The starting design, a 65-residue minibinder, sat against a MOSC domain containing protein from Haladaptatus, mainly through its second and fourth helices.

Target: MKLGRIRVYPIKGLDGIEVDATDIVPGGTVASDREFALFDAAGNAVNGKQTDMFQRLSTDFDRASGELTIETPDGETRLFDLPEQRERAERWFSELFEMDLTLRRDTENGFVDRRKRGPSVISTASLRAIASWFDGMTVESARRRLRANVEIEGVPPFWEDRFIGDGSPAFEVGGVRFEGVEACNRCVIPQRDPDTGEALPEFRTRFIRKRRETLPDWVDESALDHHYAAMLIAQIPESDRHQTLRVGDAVEVVE

Starting binder: MLEEVKAMPEPEKYRVIMAVANRYVATGDRDILPELEELYEYMKSAGLFDNEDIDKYERAIEAHQ

Predicted starting complex, target first:
């Protein structure tokens, strides 16, 4: 059992990057994860639920330099050095989305707008299982659709469901304690193609059916609100938040 | 209104509940609250809300308590 992949999403709603290591920030999320977000005039974070524009952008982010590269569907390329060019970026996004947007930054928590903050966890085996439920879906496509932070290797499908909620065991990743909080309920985002934004027909219905049919024996079904859930939302105790997660870190269940 | 929302494309459903919630939070108009609660329960039960949505709209519903 090991940490196989780390993925962070520097701008909320846009595609992420794989990293070899990431620090745990004071708020209990991981560095560079939703560090930036776009907000409308009413103060709502803008994301891919109300619009497919986010999926239609091809983005890359260089964490070392802060350089954001964006390519639009018509082939236009823009570069922004964040955070220094935050105001330039927000003006460009405002023009693109035809909205009055501000680009905000949070390095202490990230823009994870949940009461319970922490990294999301999935196993590689879960991604393989989910990809197999849909014709032509690759494991990489499933990975990009689900947007987890931490991917664990060497465990059975839906191993992460073992850790949902109070009274469940914890696990350690490179000595960092992860406490499972709840299942990650899904929304419309996983049904959209991560390159085009096109929705897979009947994605949610098929996902729910397959999830129910493949629910592991160790999962208490009452721990799930419904079967349209995948990944564990974890929390990291404050005493462990100064540490770094690294690909290859050993994973150990704590009884 | 709920039946109209059920027939909408999913991005439009999100835009509608967001607009209703924004109006309720901004105005405190109690006539809006039952409509917001009905939309929230629909979106949640239909599997359209992730954990962030649930927390966001519960806070909106509680904004004027």
């Amino acid at each position: 059992m090991k940490l196989g992949r780390i993925r962070v999403y520097p701008i909320k709603g846009l595609d992420g990057i794989e990293v070899d290591a990431t620090d745990i920030v004071p708020g209990g999320t991981v560095a560079s994860d939703r560090e930036f977000a776009l907000f409308d005039a009413a103060g709502n974070a803008v994301n891919g639920k109300q619009t497919d524009m986010f999926q239609r952008l091809s983005t890359d982010f260089d964490r070392a330099s802060g350089e954001l590269t964006i390519e639009t569907p018509d082939g236009e390329t823009r570069l922004f050095d964040l955070p220094e060019q935050r105001e330039r970026a927000e003006r460009w996004f405002s023009e693109l989305f035809e909205m009055d947007l501000t680009l905000r930054r949070d390095t202490e928590n990230g823009f994870v707008d949940r009461r319970k903050r922490g990294p999301s966890v999935i196993s590689t085996a879960s991604l393989r299982a989910i990809a197999s439920w849909f014709d032509g879906m690759t494991v990489e496509s499933a990975r990009r659709r689900l947007r987890a932070n931490v991917e664990i290797e060497g465990v059975p499908p839906f191993w992460e469901d073992r850790f949902i909620g109070d009274g469940s065991p914890a696990f350690e990743v490179g000595g960092v304690r992860f406490e499972g909080v709840e299942a990650c309920n899904r929304c419309v985002i996983p049904q959209r193609d991560p390159d085009t934004g096109e929705a897979l027909p009947e994605f949610r219905t098929r996902f729910i059916r397959k999830r129910r049919e493949t629910l592991p024996d160790w999962v208490d079904e009452s721990a799930l609100d419904h079967h349209y859930a995948a990944m564990l939302i974890a929390q990291i105790p404050e005493s462990d938040r100064h540490q770094t997660l690294r690909v290859g870190d050993a994973v150990e269940v704590v009884e | 209104m709920l039946e109209e929302v059920k027939a909408m494309p999913e991005p439009e459903k999100y835009r509608v509940i967001m607009a209703v919630a924004n109006r309720y939070v901004a105005t405190g108009d109690r006539d809006i609250l039952p409509e917001l609660e009905e939309l929230y329960e629909y979106m949640k039960s239909a599997g359209l809300f992730d954990n962030e949505d649930i927390d966001k709209y519960e806070r909106a519903i509680e904004a004027h308590q």

All structures and outcomes here were computed, and none was confirmed by experiment. From helix 2, binder Glu10 and Tyr14 rested on target Val188. Binder Asp50 and Asp53 paired with target Lys49, while helix 4 reached the target's Lys12, Asp113 to Arg115, and the strand around Ala183. This design was the initial baseline, replaced only when a mutant scored above it.

K44H+G47N+D53S scored far below the baseline. No reliable pose emerged. Ser53 in helix 4 could not keep the salt bridge to target Lys49, a possible cause, whereas binder Lys44 and Gly47 had only grazed the target.

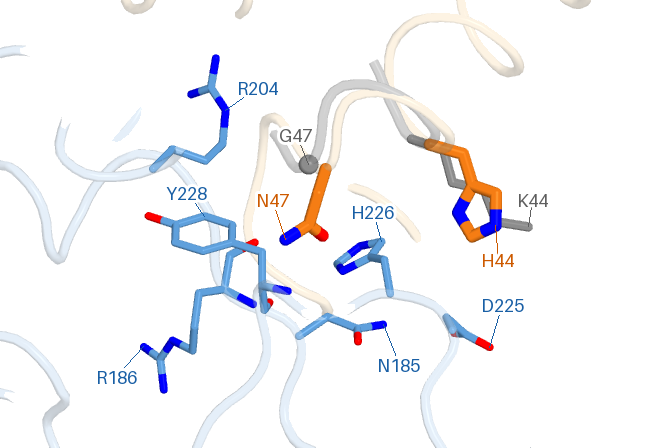
G47N and K44H overlaid on the baseline pose near target Arg204, His226 and Tyr228, with old side chains gray, new ones orange and target residues blue. Only one of the repeated predictions is pictured each time, with dashes for its possible hydrogen bonds; the text counts only contacts that most of the models share.

With G47I+E52D, predicted affinity fell sharply, and the pose became uncertain. Binder Glu52 in helix 4 had paired with target Lys12 and hydrogen-bonded to the Asp113 backbone. The shorter aspartate may have lacked that reach, though the branched loop residue Ile47 could also have contributed.

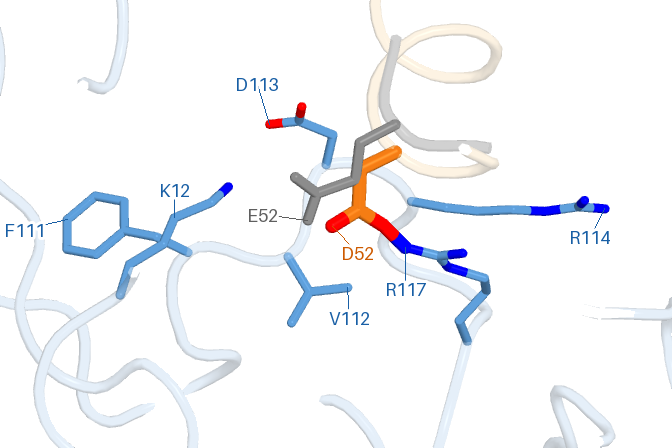
E52D beside target Lys12, Asp113 and Arg114.

The N22E+L48F+D50N mutant scored below the baseline. Binder Glu22 kept a hydrogen bond to target Asn44, and Phe48 settled against target Val188. In the same loop, neutral Asn50 reduced the salt bridge with target Lys49 to a hydrogen bond, plausibly accounting for the decline.

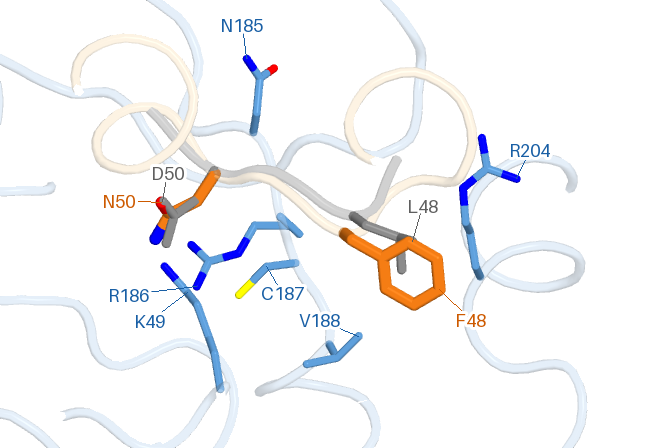
D50N and L48F near target Lys49, Cys187 and Val188.

Predicted affinity fell with E10V+K44E+A46E. Binder Val10 still touched target Val188 but lost the Gln191 hydrogen bond and Arg204 salt bridge, suggesting that the carboxylate mattered. In helix 3, Glu46 retained its backbone bond to target Arg204, and Glu44 made no lasting contact.

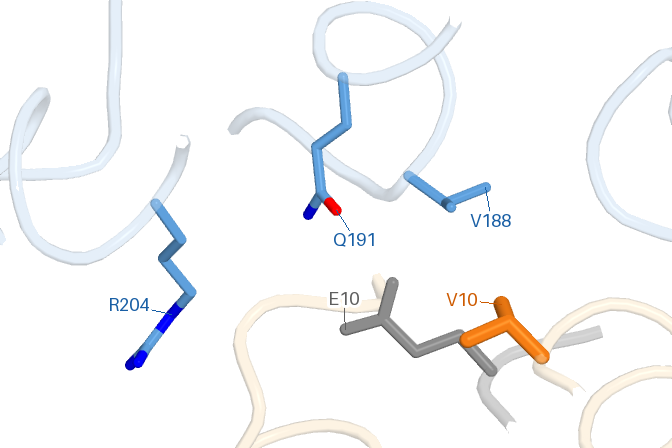
E10V facing target Val188, Gln191 and Arg204.

E10R+F49L+E52D brought a large fall in predicted affinity. Binder Arg10 put a positive charge near target Arg204, while Asp52 traded target Lys12 for Lys49 and sat close to the like-charged Asp113. Loop residue Leu49 remained marginal. The binder shifted, pulling its Pro11 and Tyr14 off their packing partners.

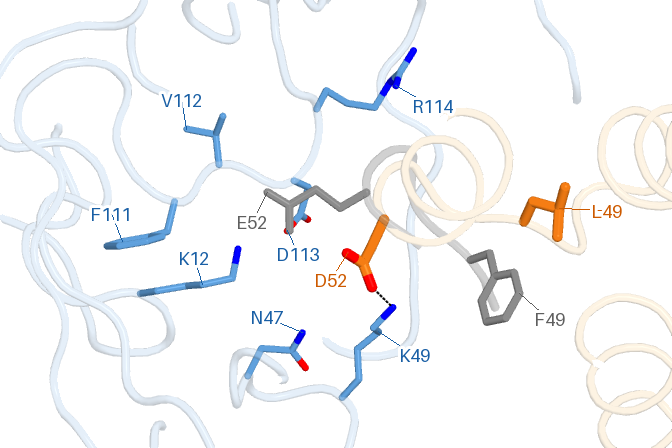
E52D and F49L with target Lys12, Lys49 and Asp113.

P11K+D50Q scored well below the baseline, with no dependable pose. Binder Pro11 had rested on target Gln50, and binder Asp50 had paired with target Lys49. Adding a positive charge and removing a negative one probably suited this basic surface poorly.

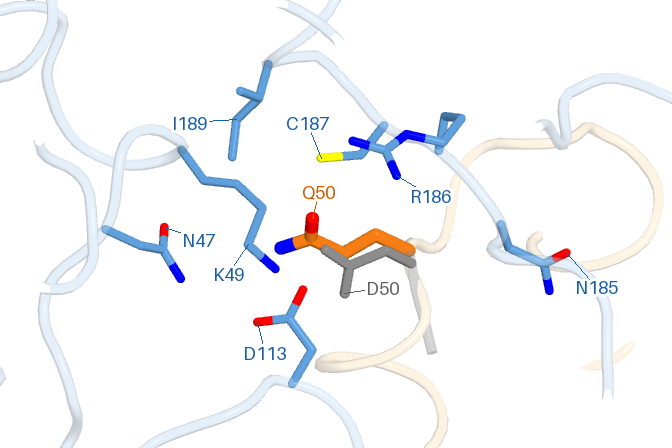
D50Q near target Lys49, Arg186 and Cys187.

For K44M+L48M+E62Q, predicted affinity was essentially unchanged, and the baseline stayed. All three positions had been peripheral. Binder Met48 gained packing on target Val188, Met44 still brushed target His226, and Gln62 had no stable partner. Elsewhere, binder Ile54 met target Asn185 while Met18 left target Asn44.

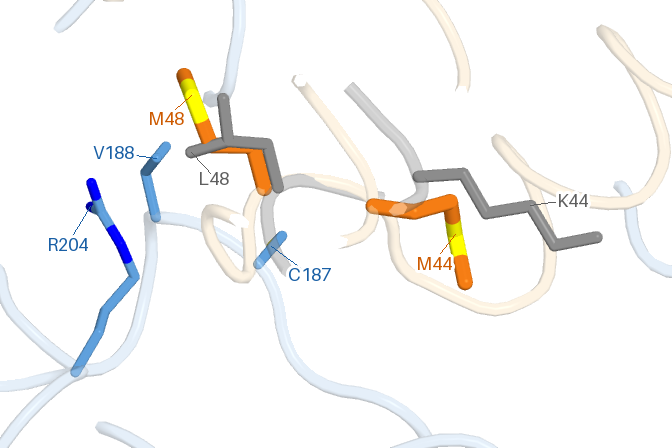
L48M and K44M, with target Cys187, Val188 and Arg204.

Y14V+N51D+E52F sent predicted affinity steeply down. The binder could not be placed with confidence. Its Tyr14 had packed on target Lys49, Gln50 and Val188, and its Asn51 had hydrogen-bonded to target Glu182 and the Ala183 and Asn185 backbone. Valine offered less surface, aspartate lacked a side-chain donor, and phenylalanine could not pair with target Lys12.

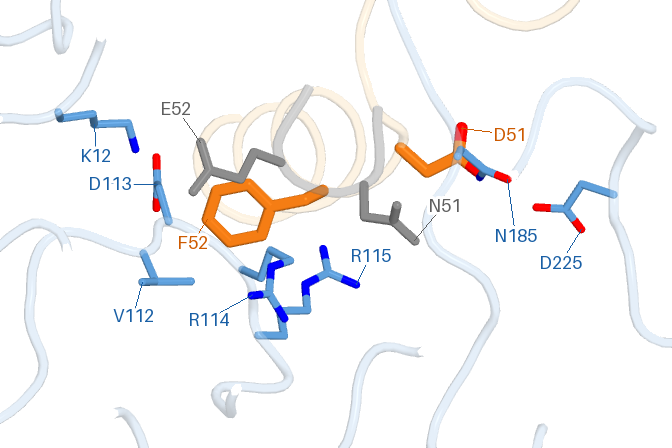
N51D and E52F overlaid on the baseline pose near target Lys12, Asp113 and Asn185.

Predicted affinity also fell heavily for N22I+E58Q+R59W. Binder Trp59 in helix 4 gave up the salt bridge to target Asp113, and Ile22 could not hydrogen-bond to target Asn44, while Gln58 stayed peripheral. Either lost polar contact may have been responsible.

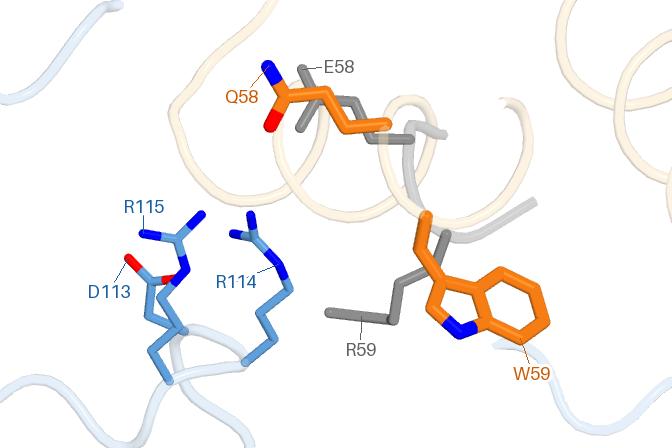
R59W and E58Q near target Asp113 and Arg115.

The Y14F+R15K+N51Q mutant scored far below the baseline. These conservative swaps left no credible pose. Binder Tyr14 and Arg15 had bonded to the backbone of target Val188 and Gln50, respectively. Removing a hydroxyl, replacing a guanidinium or lengthening the amide at position 51 may each have upset closely fitted hydrogen bonds.

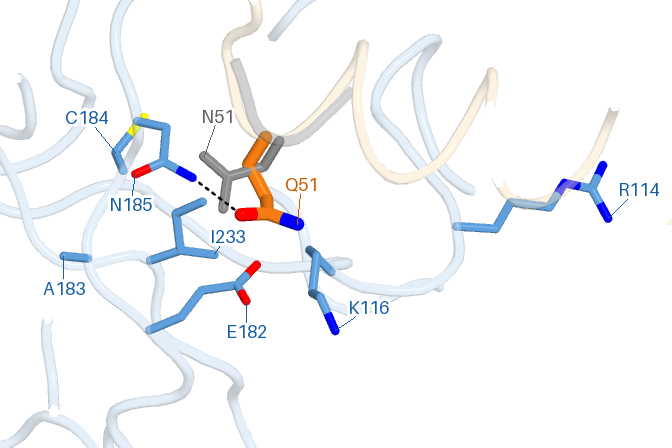
N51Q beside target Glu182, Ala183 and Asn185.

With M18N+D55E, predicted affinity rose, and this mutant became the baseline. In helix 4, the longer Glu55 kept the bond to the target Arg115 backbone and packed on Arg114, despite approaching the like-charged Glu182. Binder Asn18 left target Asn44 and only skimmed Gln50. The extra reach of glutamate was a plausible, though unisolated, source of the gain.

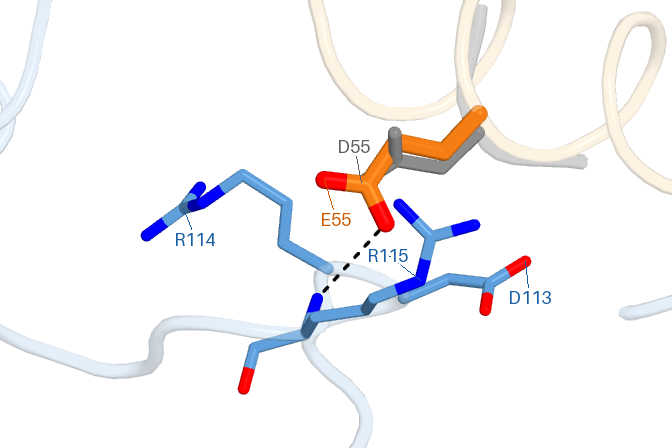
D55E against target Arg114 and Arg115.

P11W+Y14E+N51K scored far below this new baseline and yielded no trustworthy pose. Bulky Trp11 replaced the binder's compact contact with target Gln50, Glu14 removed the ring lying on target Lys49 and Val188, and Lys51 was probably ill-shaped for the asparagine's hydrogen bonds.

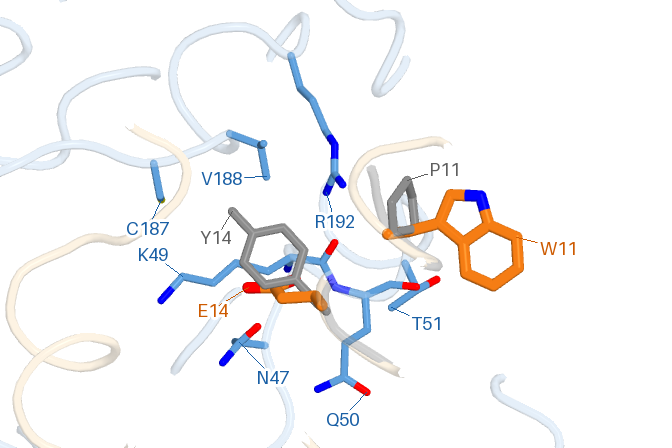
P11W and Y14E overlaid on the baseline pose near target Lys49, Gln50 and Val188.

A large fall in predicted affinity followed L48I+R59Q. Binder Ile48 made the same faint contacts as leucine, but Gln59 lost the salt bridge to target Asp113. Helix 2 also shed contacts with target Gln50, Val188 and Gln191. Together with the tryptophan mutant, this suggested that Arg59 helped hold the binder in position.

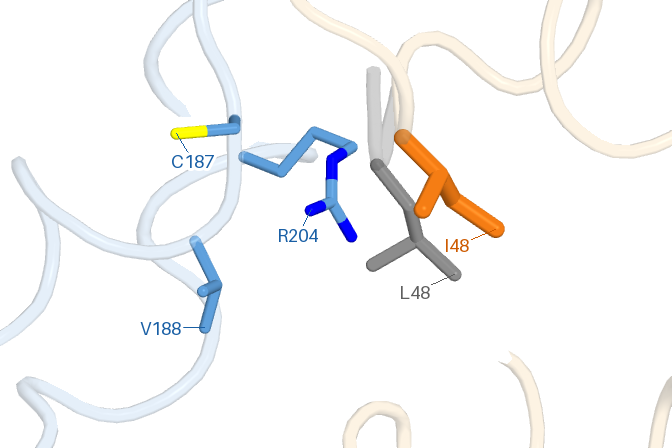
L48I near target Cys187, Val188 and Arg204.

N22D+E35L+G47H scored above the baseline and replaced it. Where glycine had hardly made contact, binder His47 packed on target Ile208, His226 and Tyr228. Its flat ring may have suited this patch better than the asparagine or isoleucine tried earlier. Binder Asp22 and Lys56 both hydrogen-bonded to target Asn44, so credit could be shared, while Leu35 in helix 3 stayed off the interface.

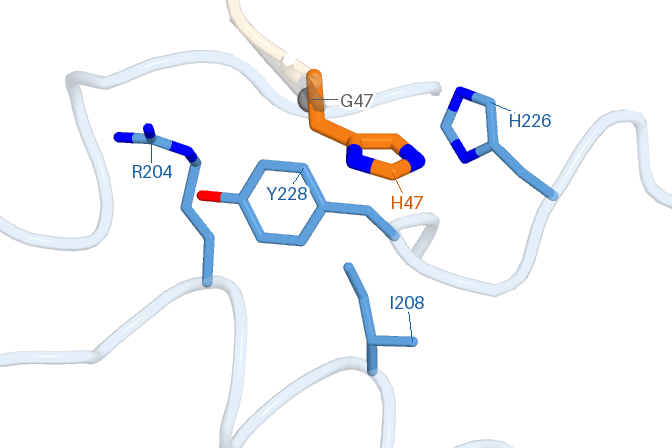
G47H among target Ile208, His226 and Tyr228.

Predicted affinity fell markedly with Y14F+D50T+N51H, and the pose was unresolved. Binder Thr50 removed the charge facing target Lys49, His51 put a ring where a small amide had bonded to the target strand, and Phe14 lacked the hydroxyl. Their separate effects could not be distinguished.

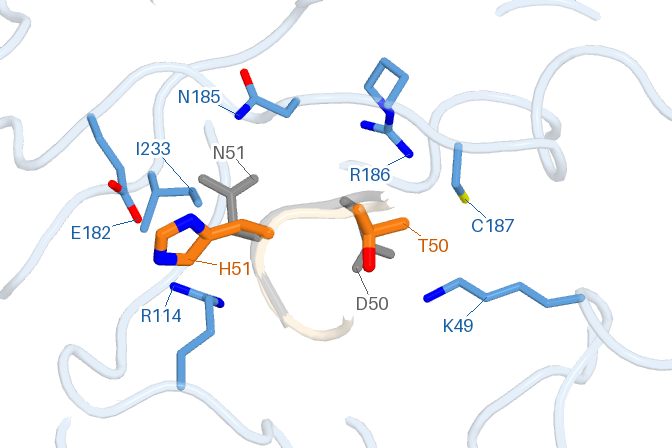
N51H and D50T overlaid on the baseline pose near target Lys49, Glu182 and Asn185.

The best design carried M18N+N22D+E35L+G47H+D55E. It scored far above the start, with a confidently predicted interface.

Final binder: MLEEVKAMPEPEKYRVINAVADRYVATGDRDILPLLEELYEYMKSAHLFDNEDIEKYERAIEAHQ

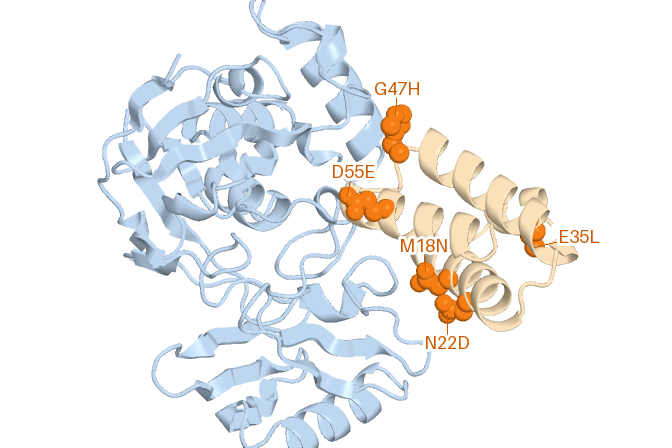
The final complex, with the target pale blue, the binder pale orange and side chains differing from the start as orange spheres.

Overall, the predictions favored complementary charges: binder Glu10 against target Arg204, Asp50 and Asp53 against Lys49, Glu52 against Lys12, and Arg59 against Asp113. They also favored keeping binder Tyr14 on target Val188 and binder Asn51 on the strand, although these two were always swapped together. Pro11 and Arg15 completed the binder's hold on target Gln50.

The gains came in mutants that added histidine at binder position 47, against the target's Tyr228 patch, with aspartate at 22 near target Asn44, or glutamate at 55 along target Arg114. The predictions argued against neutralizing or reversing the paired charges, shortening Glu52, or reshaping Asn51, though no swap was tested alone.